# Editing a minibinder against a biphenyl-2,3-diol 1,2-dioxygenase III-related protein

The target, a biphenyl-2,3-diol 1,2-dioxygenase III-related protein from Pseudomonadota: MTSALLFQKEGGKAGFMRGALCLYSLDHLVLTVKDLERSLHFYSDILGCPVSRFGKDRFAVLIGQSKINFHQSASPIKPHAANPTCGSADFCLLSHLPMAEIRQFLTARSIPIELGPVVRTGANGTILSVYIRDPDSNLVEIATPNVD

The starting design, a minibinder of 94 residues: PSIEEVFLRLYREAARELGAGEGMEVKVRIVDYLVEKGLVKPGERKHPDREDIRVKVYLKRDGKEVELTLNPYLFSREEVKEILKKFIRMNFMQ

Folding the sequences together gives this model.
């Protein structure tokens, strides 16, 4: 739902065009993975994300209002990125947990923390972050706005 | 109530809140993850560990069939309902 503009344009003259697409969210990203089963194990079985399956080869993990889709590197689903490459992704996932619990969770599951905790600037303010790797060595930042 | 009954109830609430339940076939199964992966025989374990339990929710309408899988012990009631709403939206509401 788009709010009315603060300053309305005068008249509806011919040739009026919008100055913006009104983008409001990142809906999903696609990871290129070597082994779909290993990736689903990491995000779903280890990290706890629900999995949505459509058909035989279309999987996504659900994360809040977004999702991660998967393409196998041997057979990327068209259309795809120009260079669908394992390990090329670097992204941040937010958690509701305080950092102490995030660290406890990762340690209990033998997931190495490559860097952190460190303070970062998130899209909605200050976050505290740790960095881990998924099965394709994508860089996965796990962050929380709960800086206590 | 059984896990299946709880999930069917939450599905109905989610579908009602979205206005999206008309014509939907719904099936809920509880599976032992180790049996599904072939690591133990069916029936070998009477009481699988909670971490090995998965709920599968199957939705079908107009020839489109989709499956949601999650560990039921990781989420609150409200979280499950929101997951179900997202699952319905992404597959049937465009």
């Amino acid at each position: 739902m788009t709010s009315a503009l603060l300053f309305q344009k005068e008249g509806g003259k011919a040739g009026f065009m919008r100055g913006a697409l009104c983008l409001y969210s990142l809906d999903h990203l696609v990871l290129t993975v070597k082994d779909l089963e290993r990736s689903l194990h990491f995000y779903s079985d280890i990290l706890g994300c629900p999995v949505s399956r459509f058909g035989k080869d279309r999987f996504a993990v659900l994360i809040g209002q977004s999702k991660i889709n998967f393409h196998q590197s041997a057979s990327p689903i068209k259309p795809h990125a120009a260079n669908p490459t394992c390990g090329s992704a670097d992204f941040c996932l937010l958690s509701h947990l305080p950092m102490a619990e995030i660290r406890q969770f990762l340690t209990a599951r033998s997931i190495p923390i490559e860097l952190g905790p460190v303070v970062r600037t998130g899209a909605n303010g200050t976050i505290l972050s740790v960095y881990i790797r998924d099965p394709d060595s994508n860089l996965v930042e796990i962050a929380t706005p709960n800086v206590d | 109530p059984s896990i299946e009954e709880v999930f069917l109830r939450l599905y109905r609430e989610a579908a009602r809140e979205l206005g999206a339940g008309e014509g939907m076939e719904v099936k809920v199964r509880i599976v032992d993850y180790l049996v599904e992966k072939g690591l133990v025989k069916p029936g070998e374990r009477k009481h699988p560990d909670r971490e090995d339990i998965r709920v599968k929710v199957y939705l079908k309408r107009d020839g489109k069939e989709v499956e949601l899988t999650l560990n039921p012990y990781l989420f609150s009631r409200e979280e499950v309902k929101e997951i179900l709403k997202k699952f319905i939206r992404m597959n049937f509401m465009q």

The site centres on a target strand running from Val51 to Phe54. The binder's third strand pairs with it through backbone hydrogen bonds, binder Thr69 to target Val51 and binder Glu67 to target Arg53. Just before that strand, target Pro50 rests against the binder's Leu70, Phe75 and Ile83. The binder's third helix also reaches target Ser52 and the stretch from Leu62 to Lys67, while binder Tyr33 and Arg54 meet Asp45 on a target helix.

Every structure and outcome here is a computed prediction, and none has been tested by experiment. Each variant is made from the best design so far, called the parent sequence, and is judged against it.

## Lys37Arg

Would you call Lys37Arg a gain, a loss or neutral for binding? Neutral, by prediction.

On the binder's second helix, Lys37 only grazes target Glu37. Arginine forms a salt bridge with target Asp45, and elsewhere binder Lys86 settles against target Gly64. A new salt bridge sounds valuable, but that aspartate already pairs with binder Arg54, so another positive partner may add little. The edit is not kept.

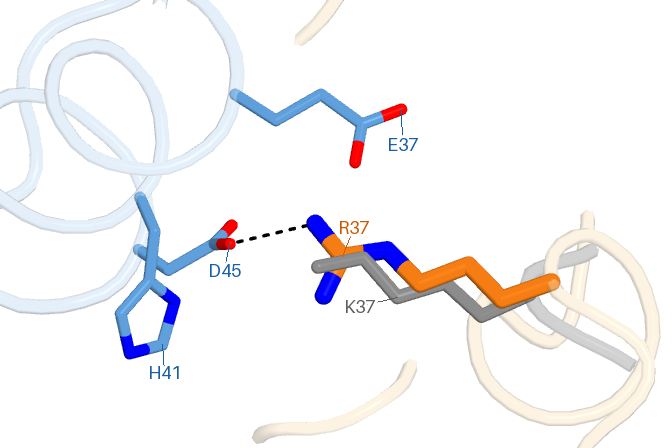
Lys37Arg, with the old side chain in gray, the new one in orange, and target Glu37, His41 and Asp45 in blue. Throughout, dashed lines are the polar contacts of just the one model drawn; the description keeps to bonds found in a majority of the models.

## Phe87Glu

Is Phe87Glu an upgrade over the parent sequence? Yes, it is a predicted upgrade in binding.

Phe87, on the binder's third helix, lies against target Ser52. Glutamate makes a hydrogen bond to that serine and also rests on target Leu62. The gain comes even though binder Val66 loses its contact with target Phe54, and binder Met90 its contact with target Leu62. A plausible reading is that a serine hydroxyl is better served by a carboxylate than by a nonpolar ring. Phe87Glu joins the parent sequence.

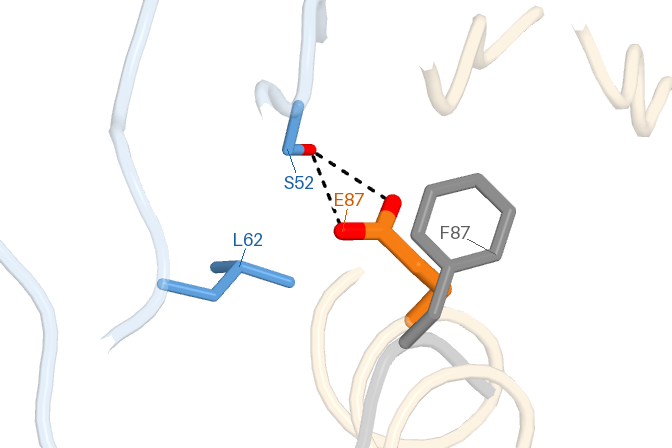
Phe87Glu beside target Ser52 and Leu62.

## Glu87Tyr

Does binding go up, go down or stay flat after Glu87Tyr? Down, and the predicted fall is large.

Binder Glu87 has its hydrogen bond to target Ser52 and its contact with target Leu62. With tyrosine there, the binder cannot be placed reliably on the target, so there are no new contacts to read. Tyrosine can form hydrogen bonds too, but its hydroxyl extends a rigid ring beyond the length of the original phenylalanine, perhaps further than the site allows. Glu87 stays.

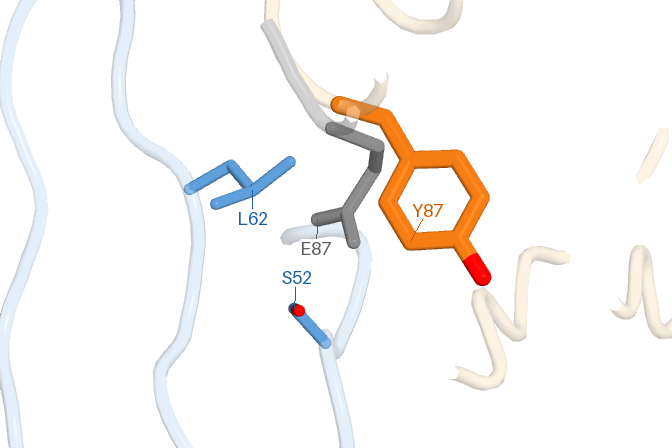
Glu87Tyr, shown with target Ser52 and Leu62.

## Lys37Arg with Glu87 in place

Now that the parent sequence has changed, is Lys37Arg harmful or helpful to the complex? Neither; it is modelled as roughly neutral.

Here binder Lys37 brushes target Asp45. Arginine turns that into a salt bridge, and it both leans on target His41 and hydrogen-bonds to it. Polar contacts like these must compete with water, which may explain why they bring no clear benefit. The parent sequence keeps its lysine.

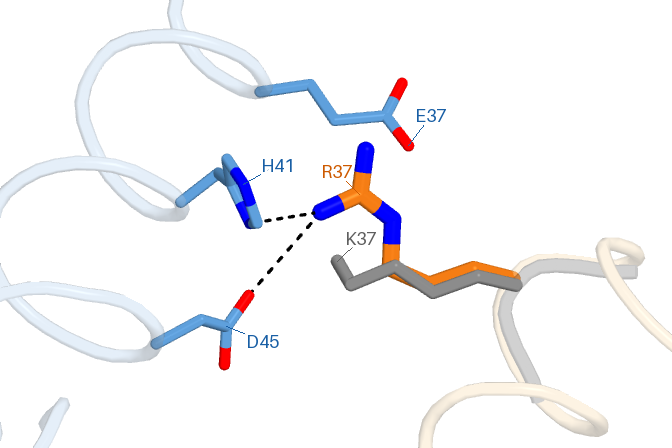
Lys37Arg near target Glu37, His41 and Asp45.

## Tyr33Gln

Does Tyr33Gln affect how the binder holds the target? It seems to: predicted binding improves.

Tyr33, on the binder's second helix, presses against target Asp45, whereas glutamine hardly reaches it. Less contact gives a better result, so the contacts alone do not explain it. One possibility is that removing a bulky ring leaves the aspartate freer to meet water and its charged partners. Tyr33Gln is carried forward alongside Phe87Glu.

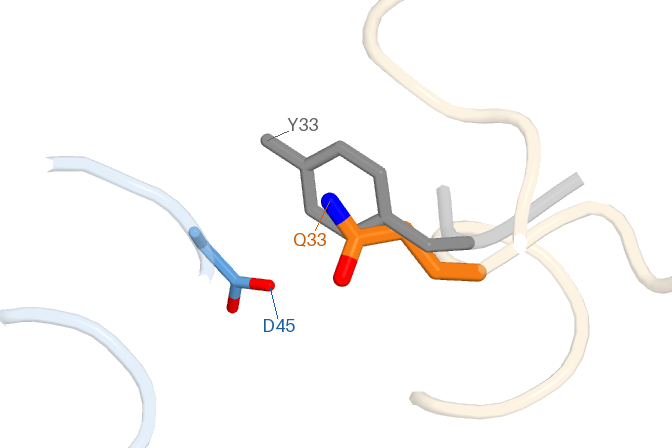
Tyr33Gln beside target Asp45.

## Leu74Arg

Gain, loss or neutral: which describes Leu74Arg? Neutral, as far as computed binding goes.

Leu74 sits in a binder loop and touches target Gly48. Arginine gives up that contact and brings its positive charge close to target Arg109. Both changes sound unfavorable, yet neither shows in the outcome. The leucine contact may be worth little, and a flexible side chain on a loop may have room to ease the repulsion. Leu74 is retained.

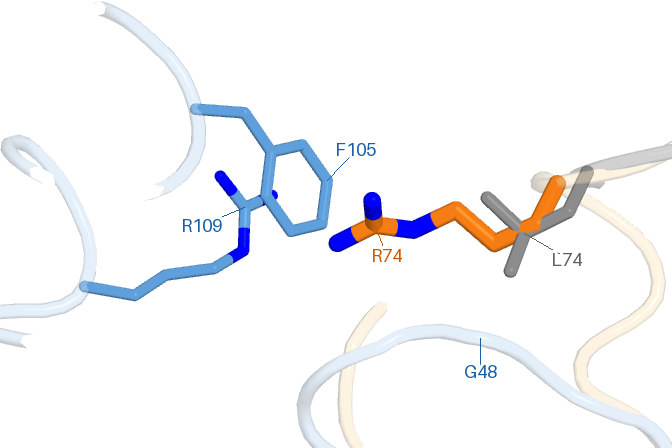
Leu74Arg with target Gly48, Phe105 and Arg109.

## Ile83Ala

Is Ile83Ala a step up from the parent sequence? No, it is a predicted downgrade.

Ile83, on the binder's third helix, belongs to the nonpolar group around target Pro50. Alanine loses the proline and only skims target Leu62. That leucine also changes partners, gaining binder Lys86 and losing binder Glu87. Shortening the side chain probably leaves the proline ring less well covered, so its bulk appears useful. The parent sequence keeps Ile83.

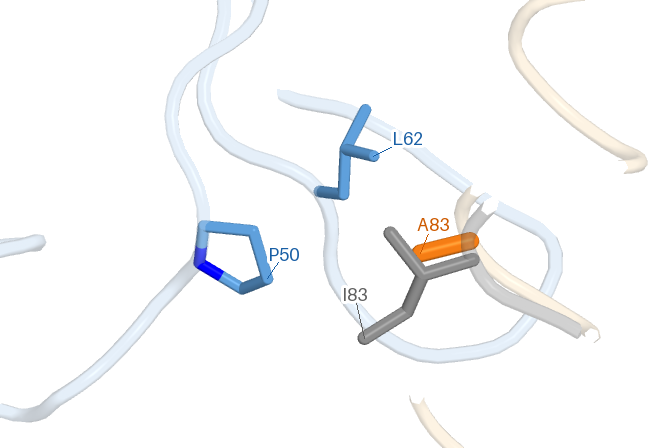
Ile83Ala beside target Pro50 and Leu62.

## Glu87Asn

Up, down or flat: where does binding go after Glu87Asn? Down, according to the prediction.

Asparagine on the binder's third helix still hydrogen-bonds to target Ser52, but it loses glutamate's contact with target Leu62. Binder Met90 picks up target Phe54, without rescuing the variant. A hydrogen bond to the serine is evidently not the whole story. Taken with phenylalanine and tyrosine, this suggests that glutamate's flexible reach, its charge, or both matter here. Glu87 remains.

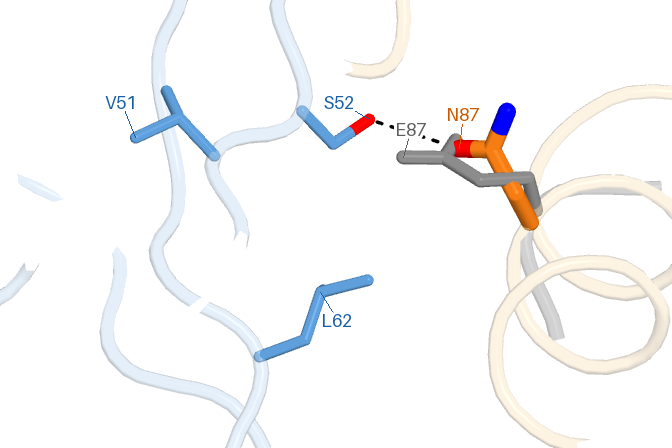
Glu87Asn with target Val51, Ser52 and Leu62.

## Lys86Phe

Does Lys86Phe harm or help the complex? It is predicted to help.

Lys86, on the binder's third helix, hydrogen-bonds to the backbone of target Gly64 and Ser66 and lies along Gln65. Phenylalanine cannot make those bonds, but it spreads across target Leu62, Gly64, Gln65 and Ser66. Binder Arg89 gains a hydrogen bond to target Gln65, while binder Glu87 slips off target Leu62.

Glycine leaves the backbone of a turn accessible, and a flat ring may cover that surface without the cost of stripping water from a charge. The new arginine bond could contribute as well. Lys86Phe enters the parent sequence.

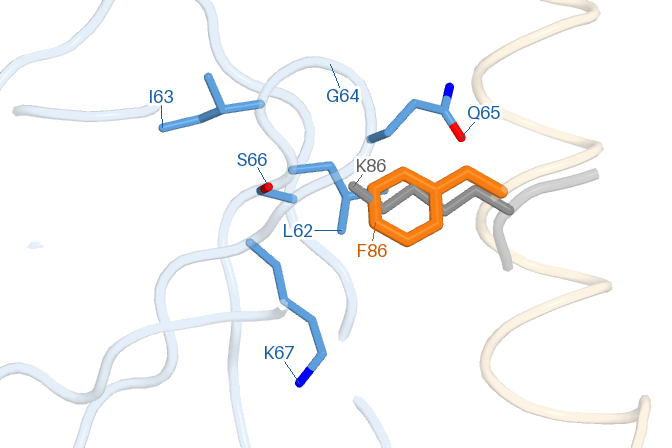
Lys86Phe beside the target stretch from Leu62 to Lys67.

## Val40Ala

Can you tell whether Val40Ala affects binding? In the prediction, it does not appear to.

Val40 lies in a binder loop, and neither it nor alanine makes lasting contact with the target. Trimming it presumably leaves the binding surface much as it is. The edit is not carried forward.

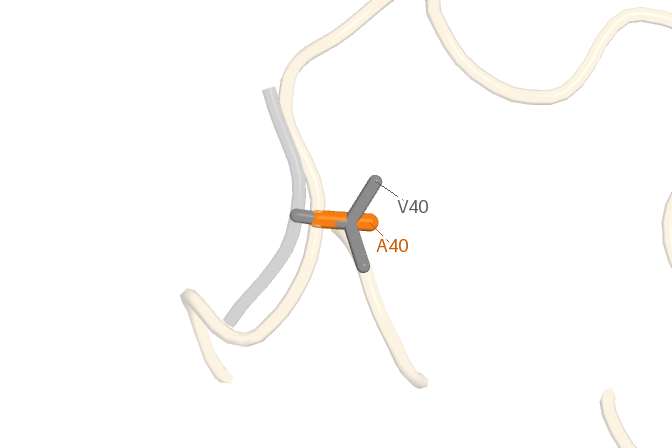
Val40Ala, with no target residue close enough to be drawn.

## Val6Glu

Should Val6Glu count as a gain, a loss or neutral? Neutral is the computed answer.

Position 6 is on the binder's first helix, where neither valine nor glutamate steadily engages the target. Even a new charge seems to be tolerated when it stays out of the interface. The parent sequence keeps Val6.

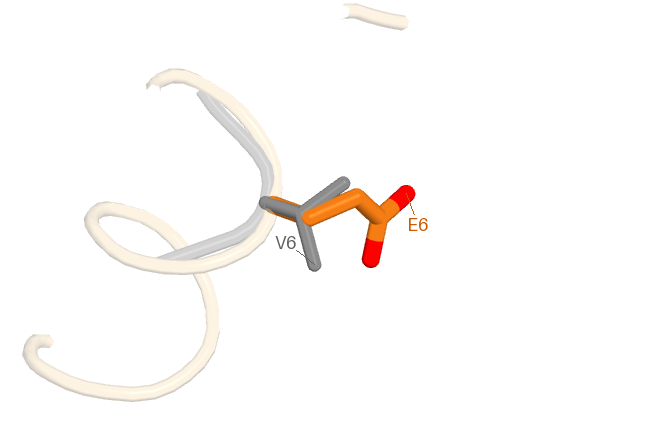
Val6Glu, with no target residue near enough to appear.

## Lys37Arg with Gln33, Phe86 and Glu87 in place

Is Lys37Arg an upgrade over this parent sequence? No, for predicted binding it is a sideways move.

Binder Lys37 now makes its own salt bridge with target Asp45, and arginine simply reproduces it. Either positive side chain seems adequate, which agrees with the earlier variants at this position. Lys37 stays.

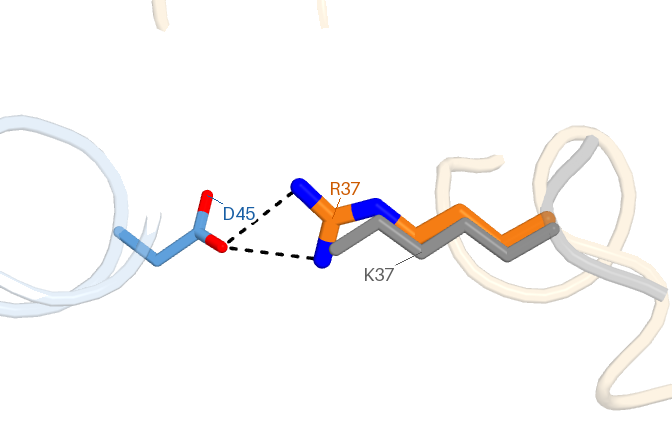
Lys37Arg beside target Asp45.

## Arg54Glu

After Arg54Glu, is binding up, down or flat? It is predicted to be far down.

Arg54, on the binder's second strand, forms a salt bridge with target Asp45. With glutamate, no dependable arrangement of the complex emerges. The likely cause is the reversed charge, which would remove an attraction and set one carboxylate facing another, although an effect on the binder's own fold cannot be excluded. Arg54 is retained.

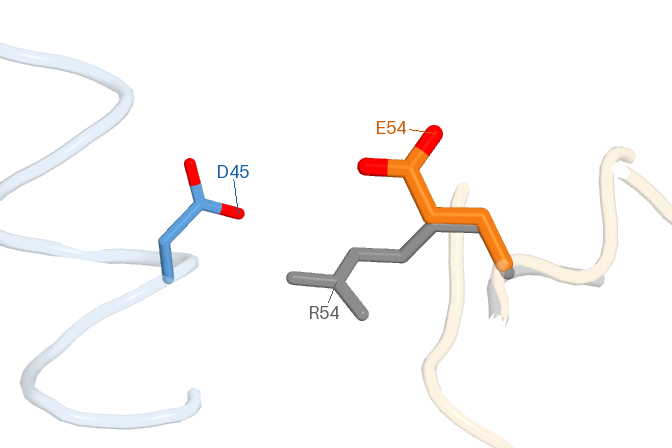
Arg54Glu near target Asp45, with the variant laid onto the pose of the parent sequence.

## Leu68Tyr

Is Leu68Tyr helpful or harmful to the complex? Harmful, and by a wide predicted margin.

Leu68 is on the binder's third strand, between the residues that pair with the target's backbone. It makes only glancing contact with target Pro50, Val51 and Leu62, and tyrosine keeps just the light touch on Val51. Such faint contacts do not account for so large a loss. Perhaps the bigger, more polar ring fits poorly and disturbs the strand or the packing around it. Leu68 stays.

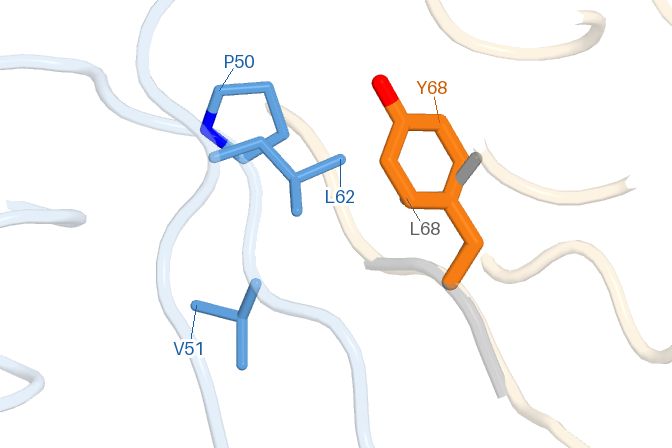
Leu68Tyr with target Pro50, Val51 and Leu62.

## Met90Glu

Does Met90Glu change how well the binder binds? It does not seem to, as modelled.

Met90, on the binder's third helix, rests against target Lys67. You might expect glutamate to pair with that lysine, but it ends up near target Asp27, a like charge. Meanwhile binder Glu87 regains target Leu62, and binder Val66 loses target Phe54. These shifts may offset one another, or each may be minor. The parent sequence keeps Met90.

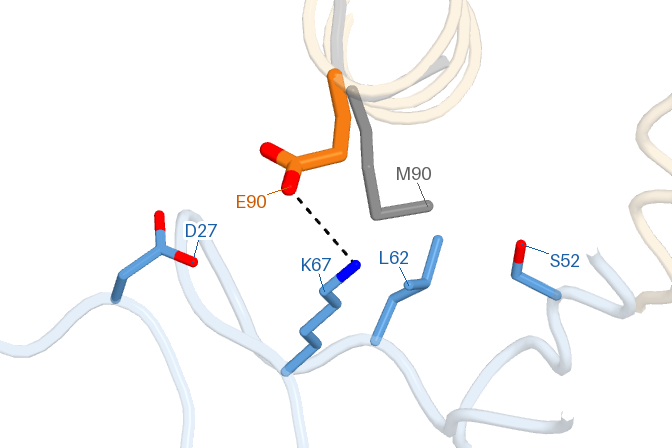
Met90Glu with target Asp27, Ser52, Leu62 and Lys67.

## Phe86Trp

How would you class Phe86Trp: gain, loss or neutral? A loss in predicted binding.

Tryptophan covers target Leu62, Gly64, Gln65 and Ser66, as binder Phe86 does, and extends to target Lys67. Elsewhere, however, binder Val66 leaves target Phe54, binder Ile83 leaves target Pro50, and binder Arg89 loses its hydrogen bond to target Gln65. The larger ring may shift the binder enough to loosen the wider interface. Phe86 is kept.

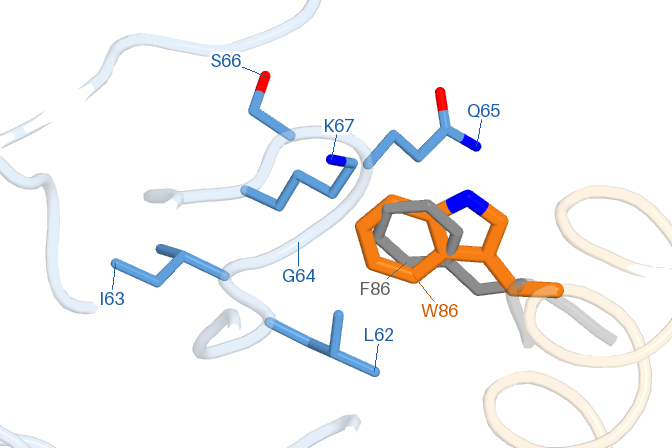
Phe86Trp beside the target stretch from Leu62 to Lys67.

## Glu67Met

Does Glu67Met upgrade the parent sequence? No, it is computed to be a sideways move.

On the binder's third strand, Glu67 holds target Arg53 through both a backbone hydrogen bond and a salt bridge. Methionine preserves the backbone bond and lies along the arginine in place of the charge pair. The backbone pairing may be what matters most here, or the new packing may make up for the salt bridge. The edit is not adopted.

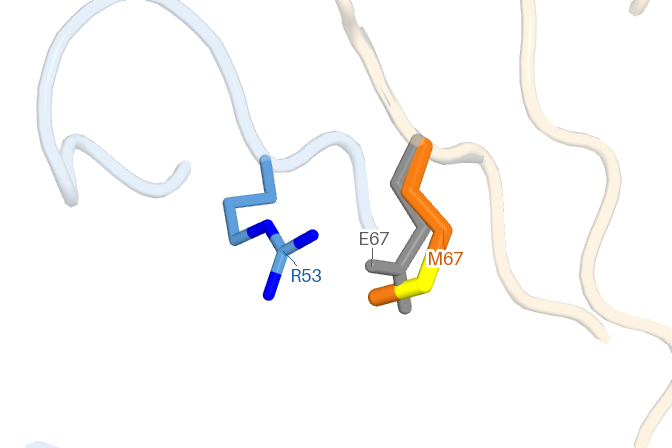
Glu67Met beside target Arg53.

## Tyr33Gln + Lys86Phe + Phe87Glu

The best design carries Tyr33Gln + Lys86Phe + Phe87Glu. It is predicted to bind far better than the starting design, and its interface is modelled with confidence.

Its sequence: PSIEEVFLRLYREAARELGAGEGMEVKVRIVDQLVEKGLVKPGERKHPDREDIRVKVYLKRDGKEVELTLNPYLFSREEVKEILKFEIRMNFMQ

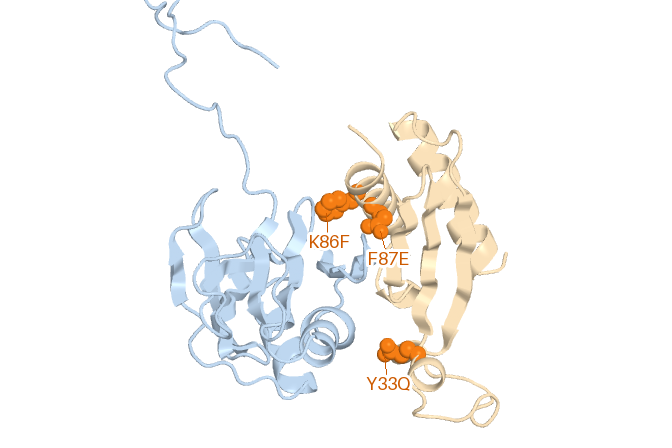
The whole final complex, with the target in pale blue, the binder in pale orange and the side chains that differ from the start as orange spheres.

## What does this target want from a binder?

The predictions favor a strand that pairs with the target's own, using the backbone of binder positions 67 and 69 against target Arg53 and Val51, with binder Val66 on target Phe54. Binder position 67 accepts glutamate or methionine, but position 68 strongly prefers leucine to tyrosine. Around target Pro50 they favor nonpolar cover from binder Leu70, Phe75 and Ile83, where shrinking the isoleucine costs predicted binding.

Near target Asp45, the favored arrangement is a positive Arg54 on the binder, lysine or arginine at 37, and glutamine over tyrosine at 33. On the binder's third helix, phenylalanine at 86 suits the turn around target Gly64 better than lysine or tryptophan, and glutamate at 87 suits target Ser52 better than phenylalanine, tyrosine or asparagine. Binder Arg89 and Met90 complete this face at target Gln65 and Lys67.

The predictions warn most strongly against a negative charge at binder position 54 and tyrosine at 68 or 87. They offer little reward for the edits tried at binder positions 6, 37, 40, 67, 74 and 90. Across the variants, they favor side chains whose size and chemistry fit the site over those that merely touch more of it.